Engineer: A loop tryptophan sits at this site, alongside a helix rich in aspartates. The target is a bacterial barstar (barnase inhibitor) domain-containing protein, and the binder is an antibody Fv, numbered sequentially along each chain.

The target sequence is: MKKEITIDGNRIYDKKSFYEEINRVFMYNEEWKLGESLDALDDLFYGGFGCVKVNEEVRLIWKNFKENQQLFGYDFTLNFYREKLQNPQMFDSKLIEKRLKELEEGKGMTYFDMILAIISEHPTIELVKK

The starting heavy and light chains are: VH: QVQLVQSGAEVKKPGASVKVSCKASGYTSKAYSTHWVRQAPGQGLEWMGRIAFDRDDIKYAPRLQDRVTMTRDTSTSTVYMELSSLRSEDTAVYYCARFDIFPPIYEGDKDYWGQGTTVTVSS VL: DVVMTQSPLSLPVTLGQPASISCKSSQSVTTRFDELYANWFQQRPGQSPRRLIYKSSLRDSGVPDRFSGSGSGTDFTLKISRVEAEDVGVYYCMQDVHFPATFGQGTRLEIK

This is the structural model for those sequences.
């Protein structure tokens, strides 16, 4: 029987609270916290730290899925990239400008699309949308 | 604090093998990989590979993959690097190091390095 | 393999003056989520290396603020605003985004 982990989307109202929820349900057995980045989220799903073992099969139940999808949609993603442009020492400004243009032209991924893409790339994770 | 303590210096003949140990103390986080990096006399750093401590994730530098083996003993918090078919150009200081699993999981973490193990290969 | 090319390879600096070390990668070291992942290490004489900068610009814990990093895609820079005697050593850039991880050839910083 697969391990079940539930993301309570009712606790999520911004980027910070999303990563707080991820830490709450995945990292409760660690003395440190997962970083607030998509790169960190990707690594989490390989397992080997937190509550998930390497290659462990997980049923990931996401409550309030549609509301969270809307929360991290187009407008959120525009702001996400614009904030990165204010920190060119940390981010490749030319690439971020390209991402912004793609999003404005209807070709880009929202932040939520990127989360779903990460999940889909880990075959041990079965996403259940609630 | 976290310390990485390596086994002592080794003198080997060409064709032999060497096994260097790296023992971690100070805490027991499962989130790290141990990297092996060597430095020939007067030369720069060369990445040899990495082994995750509590995951089945071992990667060897392609140049060395036929000669290097990394193993771990979770009960003693020790990792091992074995290099076989030694040549004179393998003479180097061998370091174990722990830095972030790529990509970094915890912001503001620091790296830890062993003291280095000198391996001398001479006839 | 991604080649990390440093310049200069030898850097004599007057005490108290700024220093700048350049590193160029043969491929972009940007993750698919648009973060730059280049690292800088310092190796003082007779010591193990230590990391100074990760993710191109973030200082590791305990690294003085006179060290700063920056970069864009394939070009990365380590700057020391005022060189101190303890900064003598060899500096290496490094990437670990692309397998295998690779270091630059090193820049030897000396007080002239």
């Amino acid at each position: 029987m697969k391990k079940e982990i539930t993301i309570d989307g009712n606790r999520i109202y911004d980027k910070k609270s999303f990563y707080e929820e991820i830490n709450r349900v995945f990292m409760y057995n660690e003395e440190w916290k997962l970083g607030e980045s998509l790169d960190a989220l990707d690594d989490l799903f390989y397992g080997g730290f937190g509550c998930v073992k390497v290659n462990e099969e997980v049923r990931l139940i996401w409550k309030n899925f549609k509301e969270n999808q809307q929360l991290f949609g187009y407008d959120f993603t525009l702001n996400f990239y614009r904030e990165k442009l204010q920190n060119p020492q940390m981010f490749d400004s030319k690439l971020i400008e390209k991402r912004l243009k793609e999003l404005e032209e209807g070709k880009g991924m929202t932040y939520f699309d990127m989360i779903l893409a990460i999940i889909s790339e880990h075959p041990t994770i079965e996403l259940v949308k609630k | 604090q976290v310390q990485l303590v390596q086994s002592g210096a080794e003198v080997k003949k060409p064709g032999a093998s060497v096994k260097v140990s790296c023992k971690a103390s100070g805490y027991t986080s499962k989130a790290y990989s141990t990297h092996w990096v060597r430095q020939a006399p007067g030369q720069g750093l060369e990445w040899m590979g990495r082994i995750a401590f509590d995951r089945d994730d071992i990667k060897y530098a392609p140049r060395l993959q036929d000669r290097v083996t990394m193993t771990r003993d979770t009960s003693t918090s020790t990792v091992y690097m074995e290099l076989s078919s030694l040549r004179s150009e393998d003479t180097a200081v061998y370091y174990c190091a722990r830095f972030d699993i790529f990509p970094p999981i915890y912001e503001g973490d620091k790296d830890y390095w062993g003291q280095g193990t000198t391996v001398t290969v001479s006839s | 393999d991604v080649v990390m090319t440093q310049s200069p390879l030898s850097l004599p600096v007057t005490l108290g003056q700024p220093a700048s070390i350049s590193c160029k990668s043969s491929q972009s070291v940007t993750t698919r989520f648009d973060e730059l992942y280049a690292n800088w290490f310092q190796q003082r004489p007779g010591q193990s290396p230590r990391r100074l900068i990760y993710k191109s610009s973030l200082r590791d814990s305990g690294v003085p603020d006179r060290f700063s990093g920056s970069g864009s895609g394939t070009d990365f820079t380590l700057k020391i605003s005022r060189v101190e005697a303890e900064d003598v050593g060899v500096y290496y850039c490094m990437q670990d985004v692309h397998f295998p991880a690779t270091f630059g050839q090193g820049t030897r910083l000396e007080i002239k």

Analyst: Every verdict on binding comes from a computed assessment of the interface, and the structures too are predicted rather than measured.

Engineer: The starting design is our first template. Light R32, in CDR-L1, forms salt bridges with target D42 and E121. Would swapping the template for light R32->L improve our hit?

Analyst: No, the prediction is a large setback, with no reliable pose. Leucine cannot pair with either carboxylate, so the mutation probably removes an electrostatic anchor.

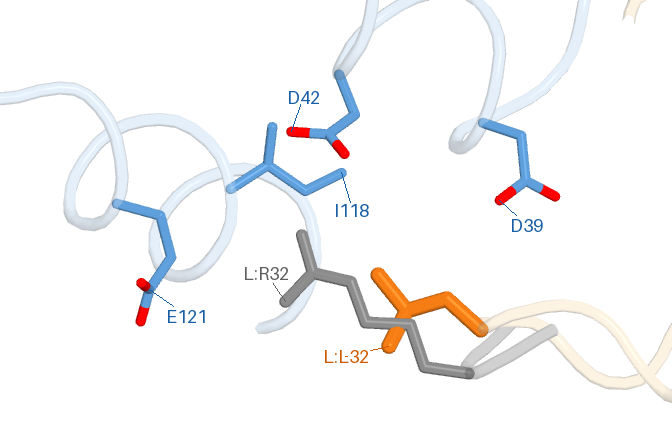
Light R32->L is shown with target D39, D42, I118 and E121, with the old side chain gray, the new one orange and target residues blue. Dashes in these pictures mark polar contacts in a single prediction; the discussion ignores those that don't recur across predictions.

Engineer: Heavy R55, in CDR-H2, forms a salt bridge with target D43 and rests against G48 and V54. Is complex formation favoured or disfavoured by heavy R55->M + light R32->V?

Analyst: Strongly disfavoured in the prediction, and the binder's placement is uncertain. Removing two positive charges that face acidic residues is the likely cause, though this step cannot separate their effects.

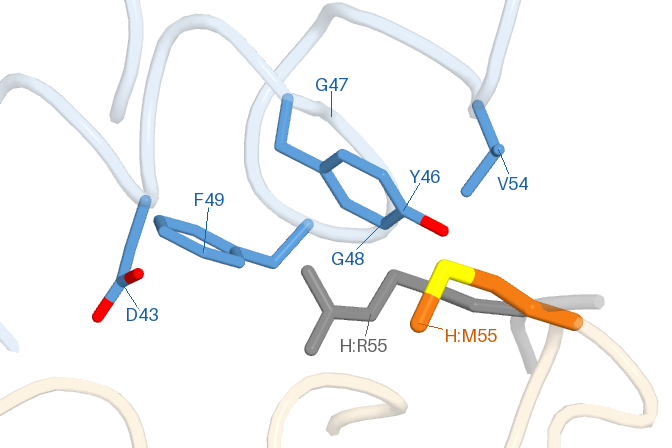
Heavy R55->M is shown with target D43, Y46, G48 and V54.

Engineer: Heavy F102, in CDR-H3, only grazes target D43. Is binding gained or reduced with heavy F102->L?

Analyst: Neither; predicted binding is about unchanged, and the template stays. Leucine grazes D43 too, while light L36 gains a backbone hydrogen bond with target M90. The ring seems to contribute little in this template.

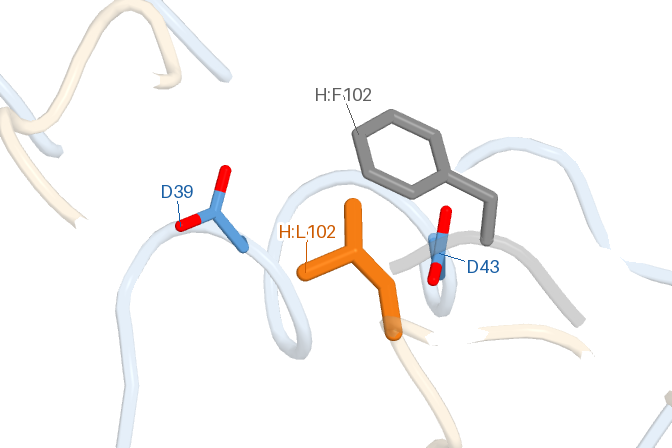
Heavy F102->L is shown with target D39 and D43.

Engineer: Heavy P104 just brushes target A40, while light E35 lies against target F91 and close to D39. With heavy P104->F + light E35->L, would the binder hold on more firmly?

Analyst: Yes, it is predicted to hold more firmly, and this becomes the template. Heavy F104 covers target D39, A40 and D43, and light L35 meets target M90 and F91. Heavy F102 reaches target F49, and light D34 and L36 gain backbone hydrogen bonds with target D92 and M90, respectively. Fuller packing and relief of repulsion between two acids are both plausible, but neither mutation can take the credit alone.

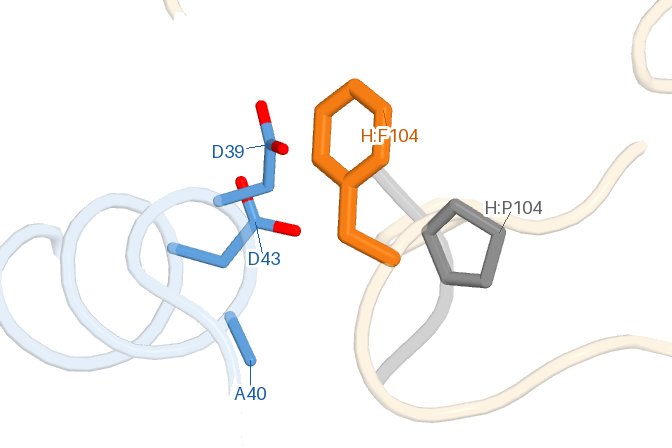
Heavy P104->F is shown with target D39, A40 and D43.

Engineer: Heavy D54 has no lasting target contact, while light T31 touches and hydrogen-bonds to target D39. Does heavy D54->Y + light T31->V show enhanced affinity over the template?

Analyst: No, predicted affinity is greatly diminished, and no dependable pose emerges. Valine resembles threonine in shape but lacks its hydroxyl, so losing the bond to D39 may matter. The bulky tyrosine could also contribute.

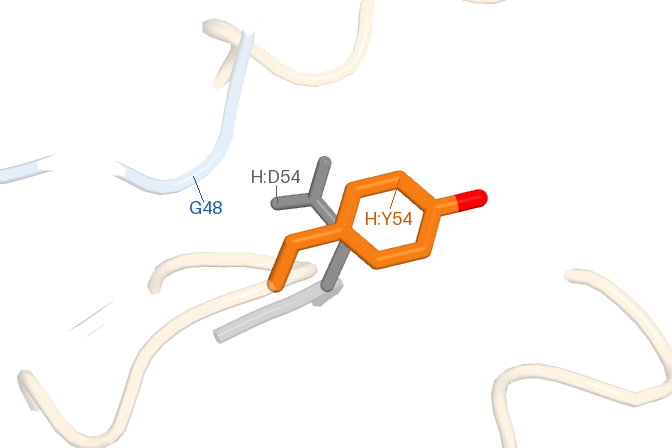
Heavy D54->Y is shown with target G48.

Engineer: In the template, light S57 of CDR-L2 makes only glancing contact with target Q89 and M90. After light S57->P, does the binder attach better?

Analyst: No, it is expected to attach less well. Proline does settle against target M90, so the contacts do not explain the loss. Its constrained backbone may suit this loop poorly.

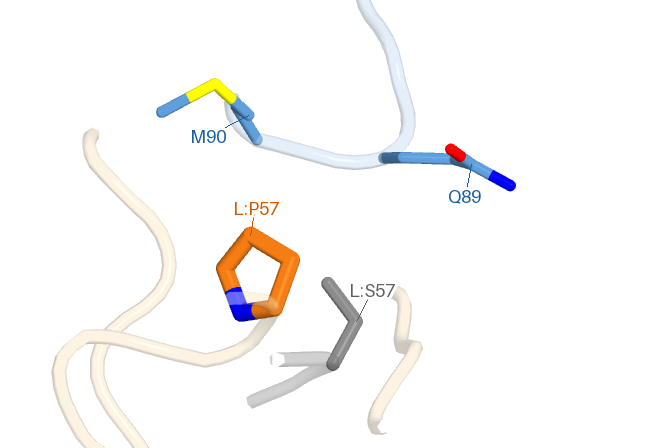
Light S57->P is shown with target Q89 and M90.

Engineer: Light F33 sits against target L38, D39, M114 and I118, and its backbone hydrogen-bonds to K84. Light L35 touches target M90 and F91. Would light F33->Y + light L35->W improve on the template?

Analyst: No, it is a large predicted setback, without a trustworthy pose. An added hydroxyl among mostly nonpolar neighbours could be costly, as could the much larger tryptophan.

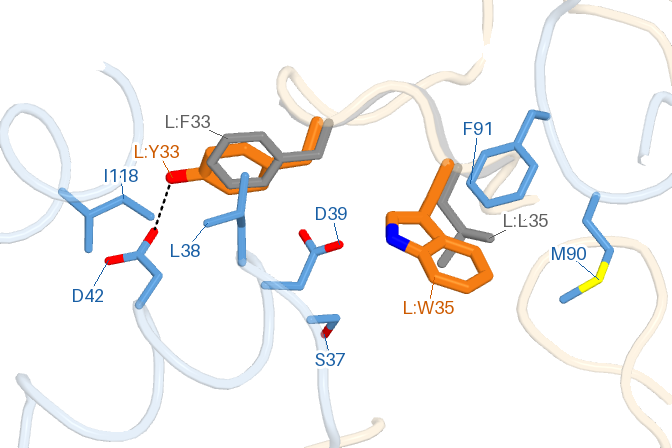
Light F33->Y + light L35->W is shown with target L38, D39, M90, F91 and I118.

Engineer: Light L36 lies along target M90, F91 and D92, sharing a backbone hydrogen bond with M90. Is complex formation favoured by light L36->F?

Analyst: It is heavily disfavoured in the prediction, which cannot place the binder with confidence. Both residues are hydrophobic, so shape is the likelier issue: the ring may prevent the backbones from pairing.

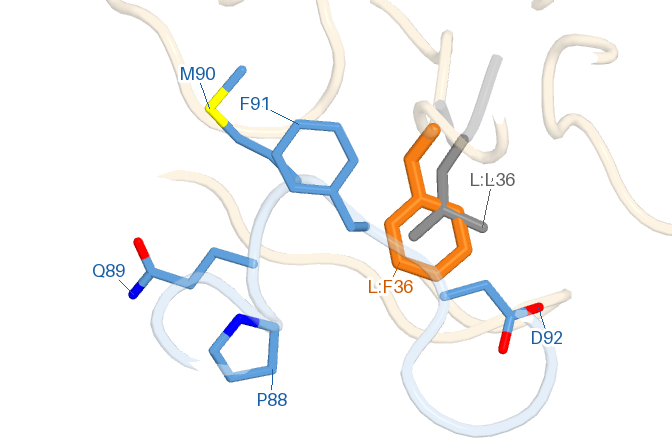
Light L36->F is shown with target P88, Q89, M90, F91 and D92.

Engineer: Heavy D56 makes no consistent target contact, and light L35 rests on target M90 and F91. Is binding gained or reduced with heavy D56->I + light L35->F?

Analyst: Predicted binding is sharply reduced, and the pose is unresolved. An aromatic ring may fit poorly at light 35, although both aromatic substitutions there come with another mutation.

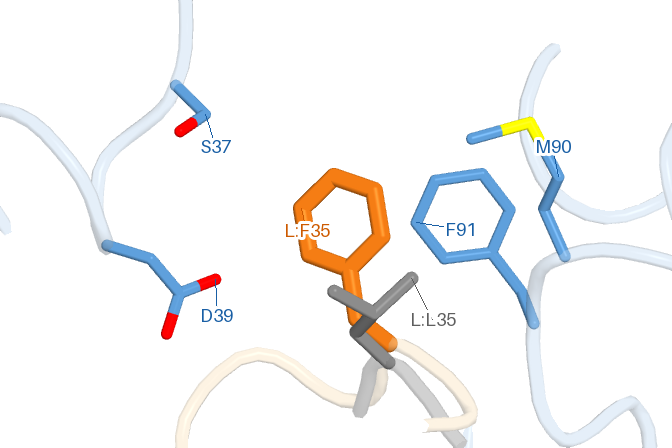
Light L35->F is shown with target S37, D39, M90 and F91.

Engineer: Light R32 pairs with target D42 and E121. Light D34 forms a salt bridge with target R99, touches L95 and I96, and shares a backbone hydrogen bond with D92. Would light R32->F + light D34->H give a firmer hold?

Analyst: No, the computed hold is far weaker, with no convincing pose. Lost charge pairing is the likely reason. All three variants lacking light R32 fare badly, though only the leucine variant isolates that position.

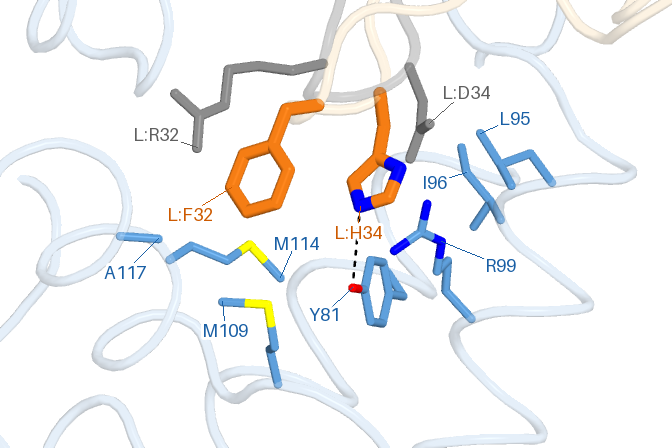
Light R32->F + light D34->H is shown with target L95, I96, R99, M114 and A117.

Engineer: Back to light F33, against target L38, D39, M114 and I118, and light L35, against target M90 and F91. Does light F33->I + light L35->I enhance affinity?

Analyst: No, modelled affinity is much diminished, and the binding arrangement is uncertain. Hydrophobicity alone is apparently insufficient. Isoleucine branches next to the backbone and may fail to reproduce the fit of the ring, the leucine or both.

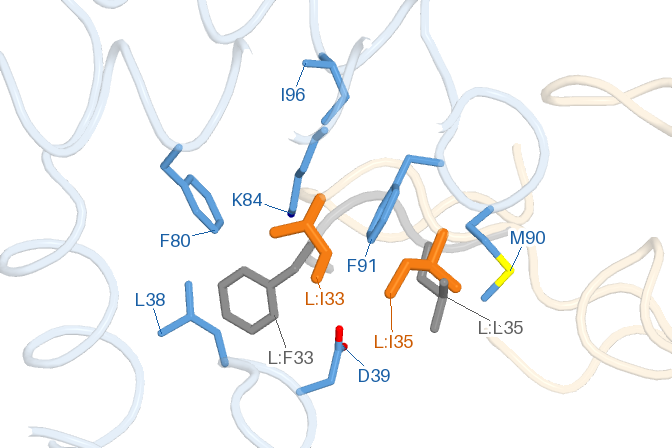
Light F33->I + light L35->I is laid onto the template's pose, with target L38, D39, K84, M90 and F91.

Engineer: Heavy D56 still has no stable partner on the target. After heavy D56->L alone, does the binder attach better?

Analyst: No, it is predicted to attach about as before, so the template stays. Leucine only skims target V54. This tolerance hints that light L35->F drives the earlier paired loss, although that step places isoleucine here.

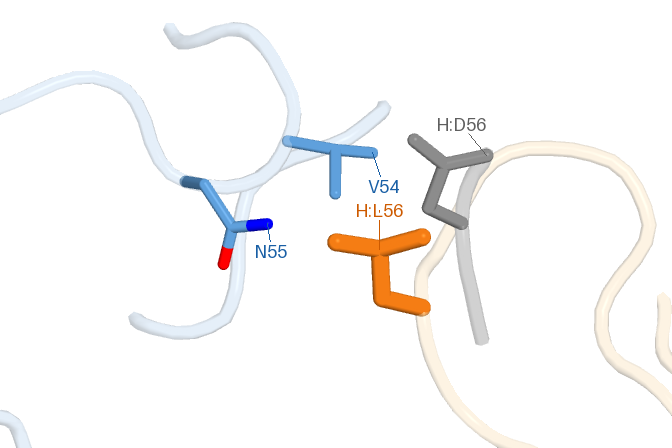
Heavy D56->L is shown with target V54 and N55.

Engineer: Heavy I105, in CDR-H3, contacts target W32, L34, D43 and F49. Would swapping the template for heavy I105->A improve our hit?

Analyst: Yes, the predicted improvement is large, and this becomes the template. Alanine keeps those contacts except L34, and its backbone hydrogen-bonds to target D43 and the backbone of G35, the latter a bond also present at the start. Heavy D57 gains a hydrogen bond to target Y46, which heavy I101 now touches too. The smaller side chain probably lets the loop seat more closely.

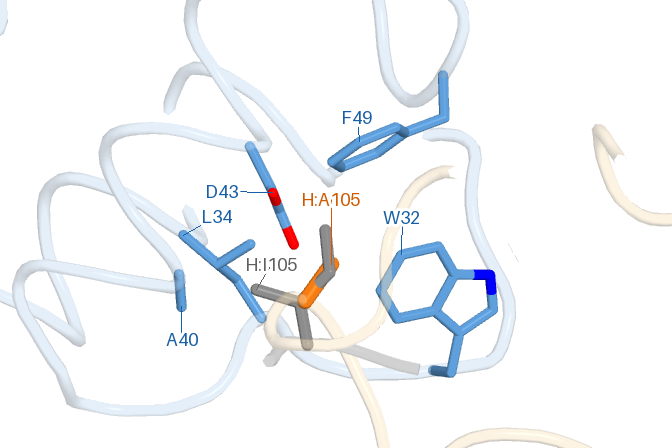
Heavy I105->A is shown with target W32, L34, A40, D43 and F49.

Engineer: Heavy Y106 leans on target W32. Is complex formation favoured or disfavoured by heavy Y106->A?

Analyst: Strongly disfavoured, according to the prediction. Alanine instead touches target K33 and pairs with its backbone, while heavy D57, I101 and F102 lose their contacts with target Y46. The tyrosine's contact with W32 may help position the heavy chain.

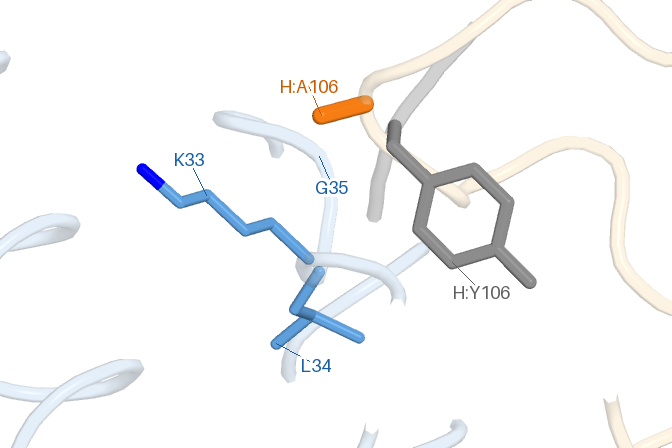
Heavy Y106->A is shown with target K33, L34 and G35, with the old binder laid onto the new pose.

Engineer: Which design is best overall?

Analyst: The one carrying heavy P104->F + heavy I105->A + light E35->L. Its predicted binding is far better than the start's, and its interface is modelled with confidence.

Its sequences are: VH: QVQLVQSGAEVKKPGASVKVSCKASGYTSKAYSTHWVRQAPGQGLEWMGRIAFDRDDIKYAPRLQDRVTMTRDTSTSTVYMELSSLRSEDTAVYYCARFDIFPFAYEGDKDYWGQGTTVTVSS VL: DVVMTQSPLSLPVTLGQPASISCKSSQSVTTRFDLLYANWFQQRPGQSPRRLIYKSSLRDSGVPDRFSGSGSGTDFTLKISRVEAEDVGVYYCMQDVHFPATFGQGTRLEIK

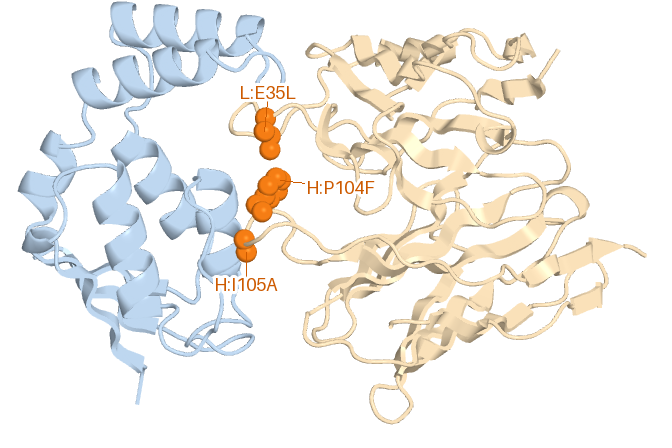
The whole final complex is shown with the target pale blue, the binder pale orange and side chains that differ from the start as orange spheres.

Engineer: What does this target want from a binder?

Analyst: On the light chain, the predictions favour complementary polar groups in CDR-L1: R32 for target E121, D34 for target R99 and T31 for target D39. They also favour light F33 against target L38, M114 and I118, and leucines at light 35 and 36 against target M90 and F91. Of these, only light R32 and L36 are tested singly. Avoid neutralising that arginine, putting larger rings on either leucine position or placing proline at light 57.

On the heavy chain, the predictions favour a small residue between two aromatics in CDR-H3: F104 over the target's acidic helix, A105 with its backbone bonded to target G35 and D43, and Y106 against target W32. Heavy R55, D57, I101 and F102 complete the interface around target Y46. Keep heavy 105 small, but avoid trimming the tyrosine beside it.